Mutating a minibinder against a YbgA family protein

The target was a YbgA family protein from an Erysipelotrichaceae bacterium, possibly a single domain of it.

Target sequence: MAIKEEALILSLEKKWAELKYEILEKDPAIYQKIRTLLKDKAHPDEDKFNTLILEALSQEDQAGRQLNALHHVWGYFKNIATQEEKAEFEHKLHLWDLHQIKLIELKQVLYTLALKYKVDYLLNSSYFKNQI

Starting minibinder, 89 residues: MSEEEERGRRFLRLFRRFIRLLQENGLISDEFARYARSDEFERFYSSADEEHREDLARQFLYYREKYKRLFNEDSPEFRERVRLALELV

Co-folded model of the target and the binder:
């Protein structure tokens, strides 16, 4: 692999690591397209990557897609969280399903867990861009 | 055993060494490090689909870039870890 192509691949992989849960939330089909796109290490396509990102970010919110992304992120904690933390997530998820809390409030539960457990990979994700 | 499965298992062993280094430097929680070293995690990784294995490799690449000053980037072992991770993502 040439040094120039490797640098581009690593740059795209870093961007994808930071964007993927936001993209999964917006458009799971585009999420899969980007995974497939990035497998081509010999011919990285930054223009197509950026086009797919913009297309996904233009999608209207869909509760089912939001739920799927929430479960993916929760997966980081399900095997290390305390019973009390699991109960809190499940309770807030239930309240969100009933429209009693907003998504940002539910994401705050996950962000607090990422802070506690030092999941730096998640803390720098655009999925949490509105948390702090 | 397939070449993909062998690469995945070799990557898992190198990833666990990397997790230990992160824990020793206070960069991940003790809870996560303990889980990552467990037999339960190994069984999960061995049975996981391609996406979960990609995610683990992508996490390694993320931490490598962010904390590269803490590691000997020129060592053959480190370069092999990067190469294996790039093959998995």
């Amino acid at each position: 692999m040439a040094i120039k192509e490797e640098a581009l691949i690593l740059s795209l992989e870093k961007k994808w690591a930071e964007l993927k849960y936001e993209i999964l939330e917006k458009d799971p089909a585009i999420y899969q397209k980007i995974r497939t796109l990035l497998k081509d290490k010999a011919h990285p396509d930054e223009d197509k990557f950026n086009t797919l990102i913009l297309e996904a970010l233009s999608q209207e919110d869909q509760a089912g897609r939001q739920l799927n992304a929430l479960h993916h992120v929760w997966g980081y904690f399900k095997n290390i969280a305390t019973q009390e933390e699991k109960a809190e997530f499940e309770h807030k998820l239930h309240l969100w399903d009933l429209h009693q809390i907003k998504l940002i409030e539910l994401k705050q539960v996950l962000y607090t867990l990422a802070l506690k457990y030092k999941v730096d990979y998640l803390l720098n994700s655009s999925y949490f861009k509105n948390q702090i | 055993m397939s070449e993909e499965e062998e690469r995945g298992r070799r990557f898992l062993r190198l990833f666990r060494r990397f997790i230990r280094l992160l824990q020793e430097n206070g960069l991940i929680s003790d809870e996560f490090a303990r889980y990552a070293r467990s037999d339960e995690f190994e069984r999960f990784y061995s049975s996981a689909d391609e996406e979960h294995r990609e995610d683990l490799a992508r996490q390694f690449l993320y931490y490598r870039e962010k904390y590269k000053r803490l590691f000997n980037e020129d060592s053959p072992e480190f370069r092999e870890r990067v190469r294996l991770a790039l093959e998995l993502v």

Every structure and binding outcome here was predicted by computer, and none was measured.

The first step was Y67→T, in the binder's fourth helix, and the mutant was predicted to stick to the target about as well as the starting design. Y67 had hydrogen-bonded to the target's D120, while the shorter threonine made no lasting contact. The binder's L27 and Y62 picked up contacts with D120, which may have compensated. The starting design remained the current lead.

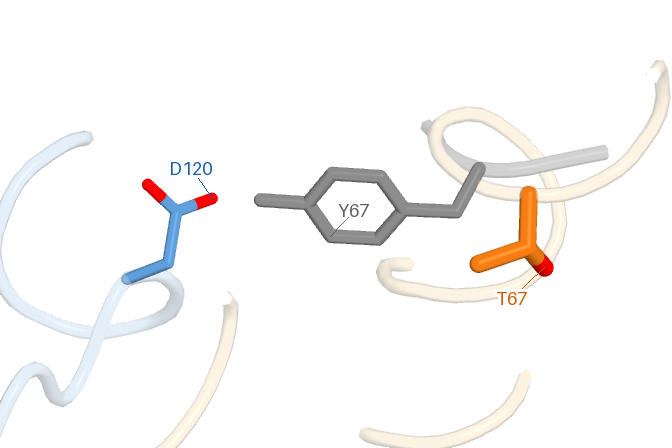
Y67→T beside the target's D120, with the old side chain in gray, the new one in orange and target residues in blue. Throughout, dashed lines are the polar contacts of just the one model drawn; the description keeps to bonds found in a majority of the models.

Next came Q59→F in the same helix, a predicted improvement on the current lead. Glutamine had lain against the target's Y76 and Y121 and hydrogen-bonded to Y76. Phenylalanine gave up that bond but kept both neighbors, and its ring probably made a better partner for the tyrosines than a polar amide. This variant became the current lead.

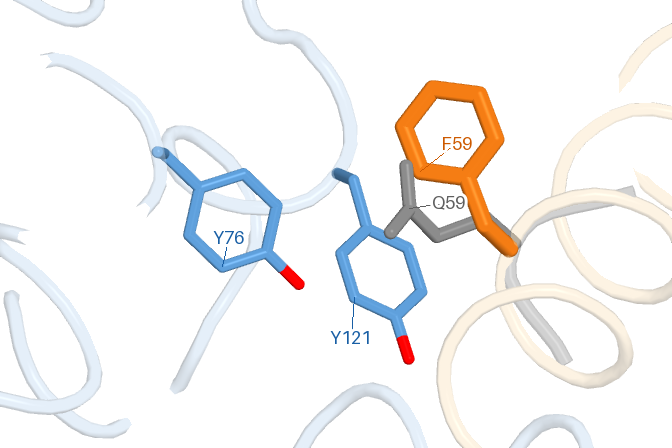
Q59→F with the target's Y76 and Y121.

The variant combining Y35→Q, Y62→K, K66→H and V89→H looked like a far worse binder in the prediction, with no reliable placement on the target. In the current lead, Y35 hydrogen-bonded to the target's N79 and touched I80, Y62 lay against A17, E18 and Y121, K66 formed a salt bridge with D120, and V89 touched E13. Losing aromatic surface may have hurt, but no single mutation could be blamed.

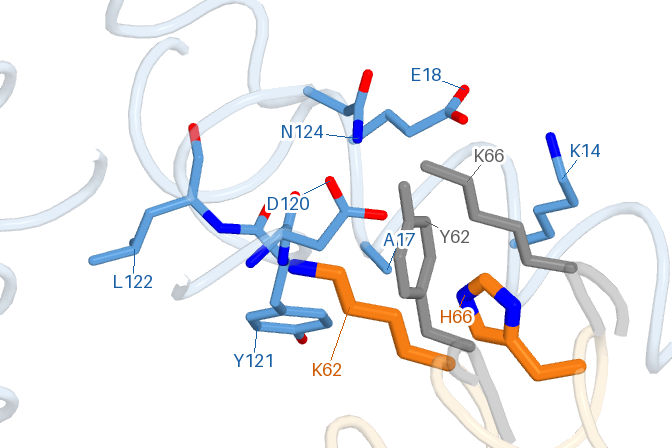
Y62→K and K66→H laid onto the earlier pose, near the target's A17, E18, D120 and Y121.

V89→L, at the binder's C-terminus, was computed to be neutral for binding. Like valine, leucine rested against the target's E13 and hydrogen-bonded through its backbone to K39. An added backbone bond to K41 brought no clear benefit, and valine stayed for now.

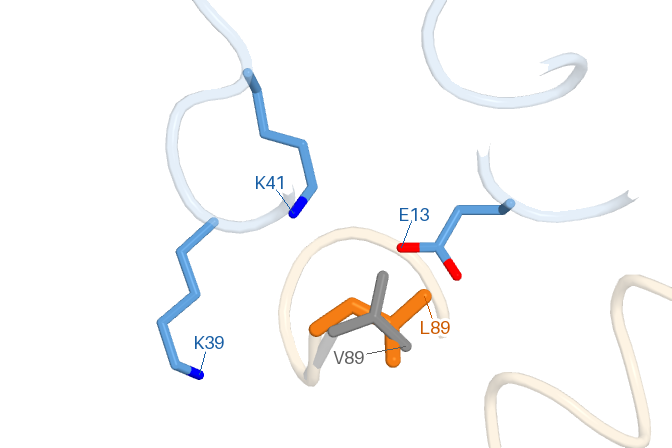
V89→L with the target's E13, K39 and K41.

Together, S29→E, F32→Y, F59→M and Y62→F greatly weakened the predicted association. The binder shifted, and none of these positions kept a steady contact. S29, in a loop, had hydrogen-bonded to the backbone of the target's Y117, while F32, in the second helix, had touched I80 and V119. Making that patch more polar while removing the ring at 59 may have dislodged the binder, and the set was dropped.

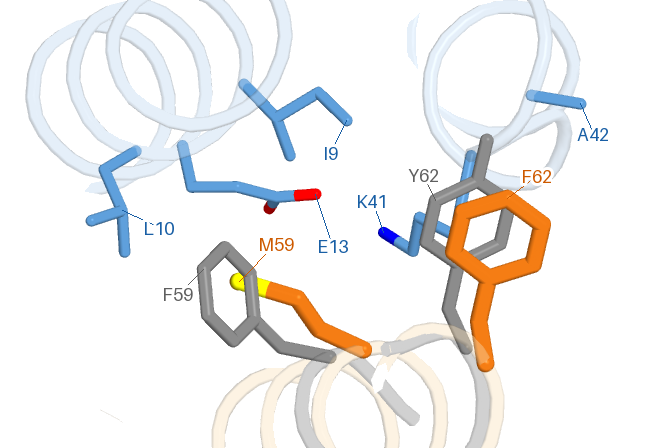
Y62→F and F59→M, with the old binder laid onto the new pose near the target's L10, E13 and K41.

With L27→E, S29→W, E50→K and Y62→R, the binder was predicted to associate far less readily than the current lead, and its position became uncertain. L27 had only grazed the target's K118, but the other changes replaced the serine bonded to Y117, the ring against Y121 and an acid paired with K39. A lysine at 50 could repel K39, one of several possible causes.

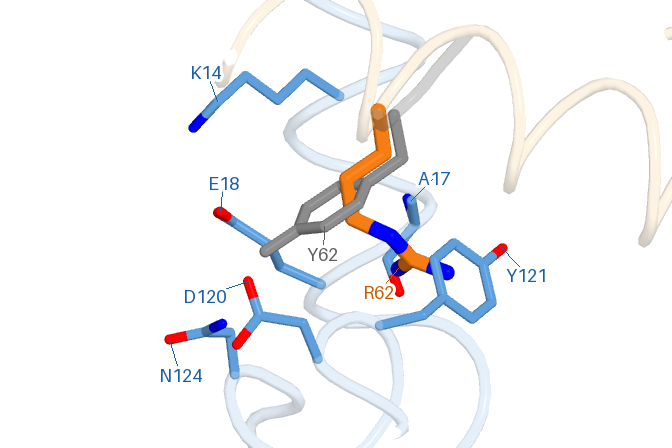
Y62→R laid onto the earlier pose, among the target's A17, E18, Y121 and N124.

A binder bearing I28→N and D55→E was expected to stick far worse, and no convincing complex emerged. Loop residue I28 had only brushed the target's Y117 and K118, while D55, in the fourth helix, formed a salt bridge with K20. Glutamate preserved the charge, so its extra length may have fitted badly, or the loop may have needed isoleucine to hold its shape.

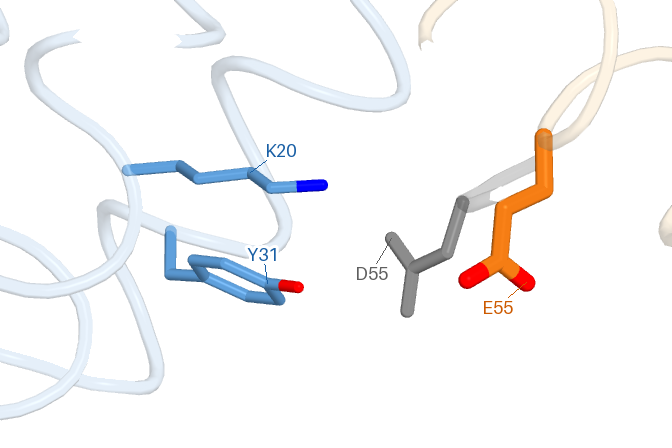
D55→E laid onto the earlier pose, with the target's K20 and Y31.

The next step, S29→P, F32→R, E65→I and V89→A, was a large predicted regression. Proline still touched the target's Y117 but, having neither a backbone NH nor a hydroxyl, lost serine's hydrogen bonds. Arginine reached the backbone of K118 but left I80, bringing a charge to a greasy patch. Alanine lost contact with E13, and position 65 stayed at the fringe near K14. The changes at 29 and 32 seemed the likeliest causes.

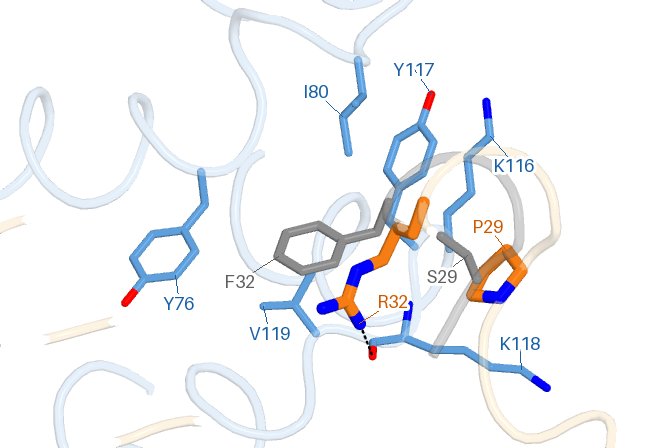
F32→R and S29→P with the target's I80, Y117, K118 and V119.

The E51→L and E65→R variant looked like a much poorer binder in the model. E51, in the fourth helix, had hydrogen-bonded to the target's Y31, whereas leucine could not and only touched R35. R65 settled against the target's K14, bringing positive charges together, and the binder's Y62 slipped off A17 and E18. Either mutation could have been responsible.

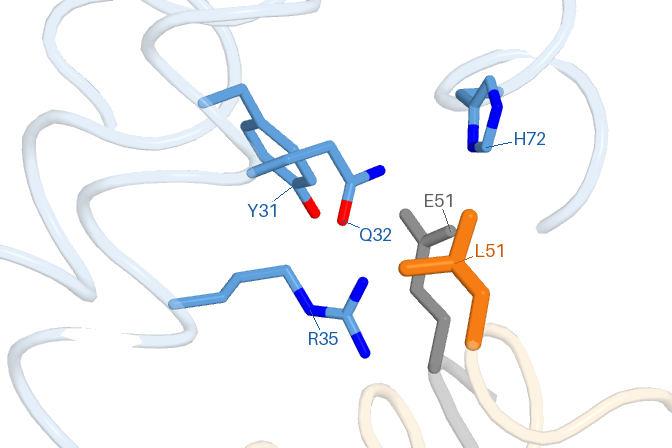
E51→L with the target's Y31, Q32, R35 and H72.

R9→A with Y62→F was neutral for predicted binding. Position 9, in the first helix, had no steady contact before or after. F62 lost the tyrosine's hydrogen bond to the target's N124 and its contacts with A17 and E18, but lay against D120, Y121 and N124. The hydroxyl therefore appeared dispensable. The current lead was unchanged.

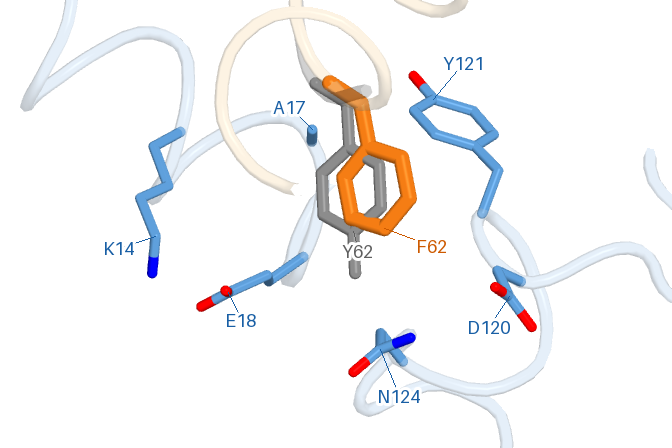
Y62→F with the target's A17, E18, D120, Y121 and N124.

Relative to the current lead, E50→A, R58→F, Y62→F and Y63→R sharply weakened the modelled association, leaving no trustworthy docking. E50 and R58 had formed salt bridges with the target's K39 and E13, and Y63 had leaned on D120 and Y121 while hydrogen-bonding to their backbone. Since F62 had just been tolerated, suspicion fell on the other three mutations.

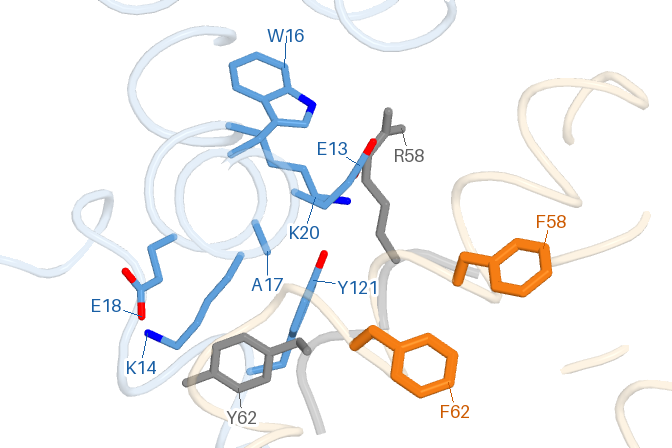
R58→F and Y62→F laid onto the earlier pose, near the target's E13, W16, K20 and Y121.

The variant with E40→K, F44→E, Y62→F and V89→L was predicted to associate more readily than the current lead. In the third helix, position 40 went from grazing the target's N79 to hydrogen-bonding with it, and E44 came just within reach of it. F62 and L89 repeated the contacts seen when they had been neutral. That pointed toward the third-helix pair, though it was never tested alone. All four mutations were carried forward.

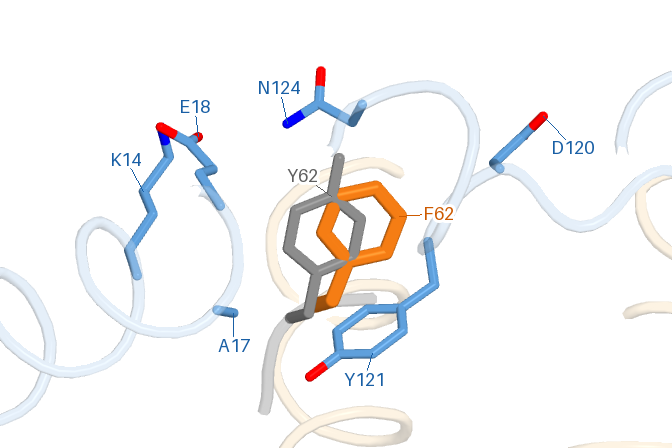
Y62→F with the target's K14, D120, Y121 and N124.

A binder bearing E51→D and R81→I was computed to stick better than the current lead. Aspartate kept the hydrogen bond to the target's Y31 and added a salt bridge with R35. Nearby, the binder's D55 gained a hydrogen bond to Y21, although E50 lost its pairing with K39. Position 81, in the fifth helix, stayed off the interface. The shorter acid may have fitted better, but an indirect effect of I81 was also possible. Both were kept.

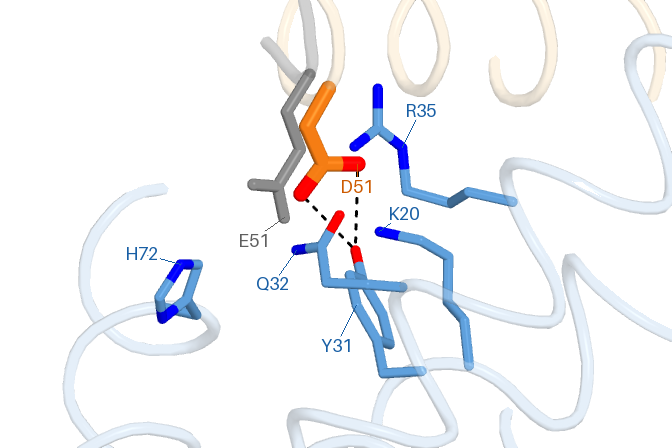
E51→D with the target's K20, Y31 and R35.

R16→Q, R69→G, L86→V and L88→I together were a predicted improvement. Positions 16 and 69 had no steady target contact in either form. In the fifth helix, V86 touched the target's L10 more lightly than leucine had, and I88 gained a backbone hydrogen bond to K39. Elsewhere, the binder's F32 reached Y76. These modest shifts did not clearly explain the result, but the variant became the current lead.

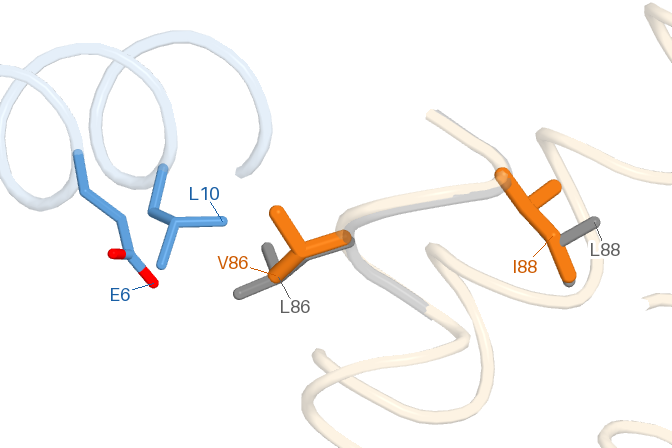
L86→V and L88→I near the target's E6 and L10.

The R58→M variant looked like neither a better nor a worse binder in the prediction. Methionine lost the salt bridge with the target's E13, yet still lay against W16, A17 and Y121 and also touched K20. A long side chain covering this surface seemed to matter more than its charge. Arginine was retained.

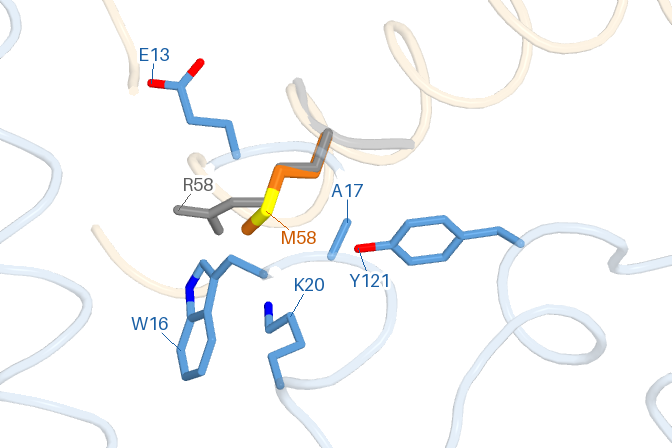
R58→M with the target's E13, W16, A17, K20 and Y121.

The combination of G26→W, S29→F, E50→H and D51→Y was a heavy loss for predicted binding, and the binder could not be placed with any certainty. G26 and S29 had held their loop against the target's K118 and Y117 through hydrogen bonds, while E50 and D51 had paired with K39 and R35. Bulky rings may have crowded the loop just as the acids disappeared.

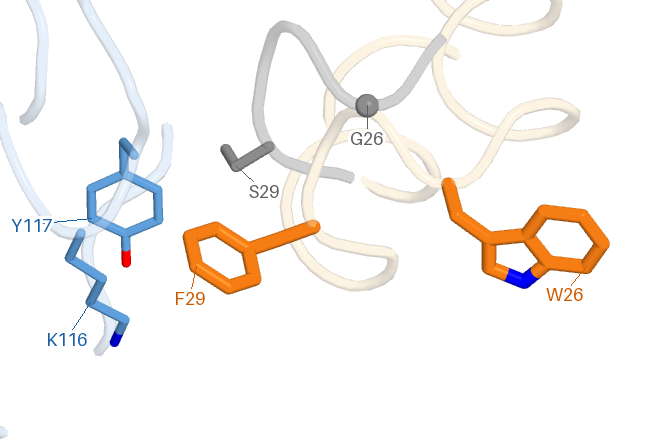
S29→F and G26→W near the target's K116 and Y117.

L27→M with I88→T did not appreciably alter the modelled association. Like leucine, methionine only skimmed the target's K118 and D120. Threonine kept the hydrogen bond to K39, which came from the backbone and so needed no particular side chain. Neither mutation was adopted.

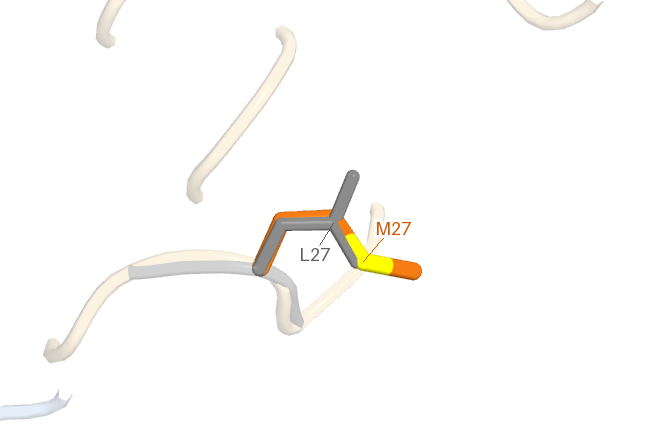
L27→M, with no target residue close enough to be drawn.

With L27→A, D51→N, Y67→H and L89→M, the binder was expected to associate about as readily as the current lead. Asparagine kept the hydrogen bond to the target's Y31 and traded the salt bridge with R35 for a hydrogen bond, suggesting that a polar group could suffice there. H67 let go of D120, as threonine had, while positions 27 and 89 behaved much as before. The current lead stood.

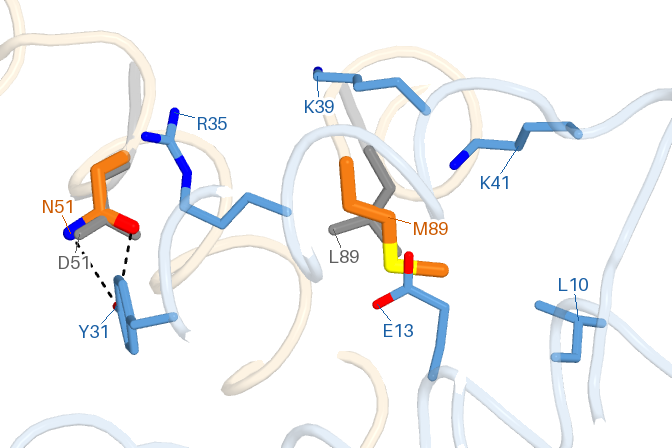
L89→M and D51→N with the target's E13, Y31, R35, K39 and K41.

A binder bearing E31→A, in the second helix, was predicted to stick as well as the current lead. Alanine still touched the target's Y117, so the acidic tip of the glutamate apparently added little. The mutation was not carried forward.

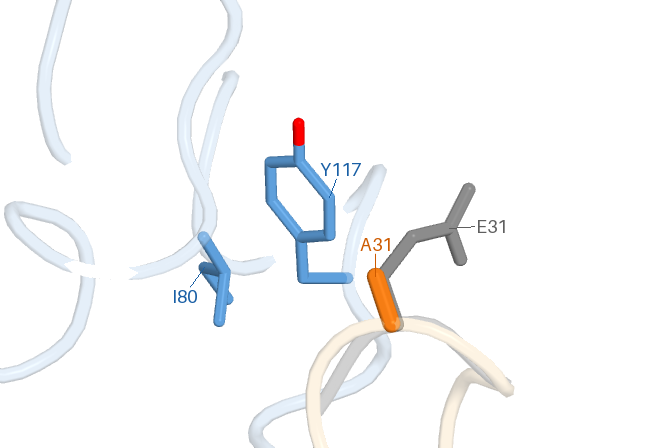
E31→A with the target's I80 and Y117.

The best design overall was the one completed by R16→Q, R69→G, L86→V and L88→I, which also carried Q59→F, E40→K, F44→E, Y62→F, V89→L, E51→D and R81→I. It was predicted to bind far better than the start, with a confidently modelled interface, although K40 and E44 no longer featured among its steady contacts.

Final sequence: MSEEEERGRRFLRLFQRFIRLLQENGLISDEFARYARSDKFEREYSSADEDHREDLARFFLFYREKYKGLFNEDSPEFREIVRLAVEIL

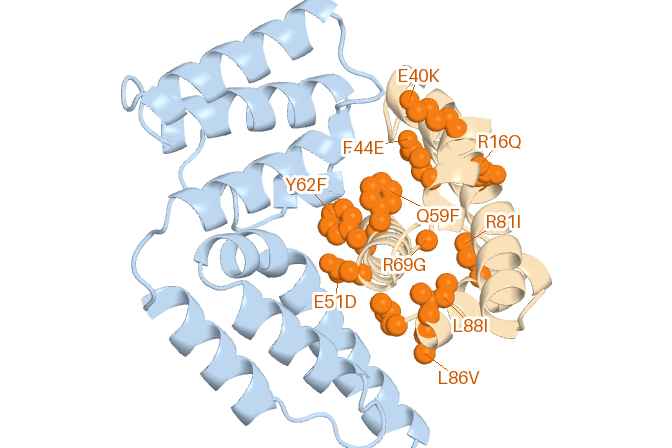
The final complex, with the target in pale blue, the binder in pale orange and side chains that differ from the start as orange spheres.

For this target, the predictions favored an aromatic center on the binder's fourth helix. F59, against the target's Y76 and Y121, was the only gain traced to a single mutation. Beside it, either phenylalanine or tyrosine served at 62, Y63 bonded to the target's backbone around D120, and a long arginine or methionine at 58 covered W16 and A17. Acids at 50, 51, 54 and 55 faced the target's K20, R35 and K39, with asparagine also tolerated at 51.

Beyond that helix, the favored designs kept small G26 and S29 against the target's K118 and Y117, hydrophobic F32 against I80 and V119, and Y35 bonded to N79. The binder's tail held K39 and K41 through its backbone. Positions 31, 67, 88 and 89 had room for variation, as did 27 with nonpolar residues.

The predictions disfavored variants that replaced S29, made position 32 more polar, put a positive charge in place of the rings at 62 or 63, lengthened D55, or removed the acid at 50 or the compact polar group at 51. Those changes always came with other mutations, so each was a suspect rather than an established cause.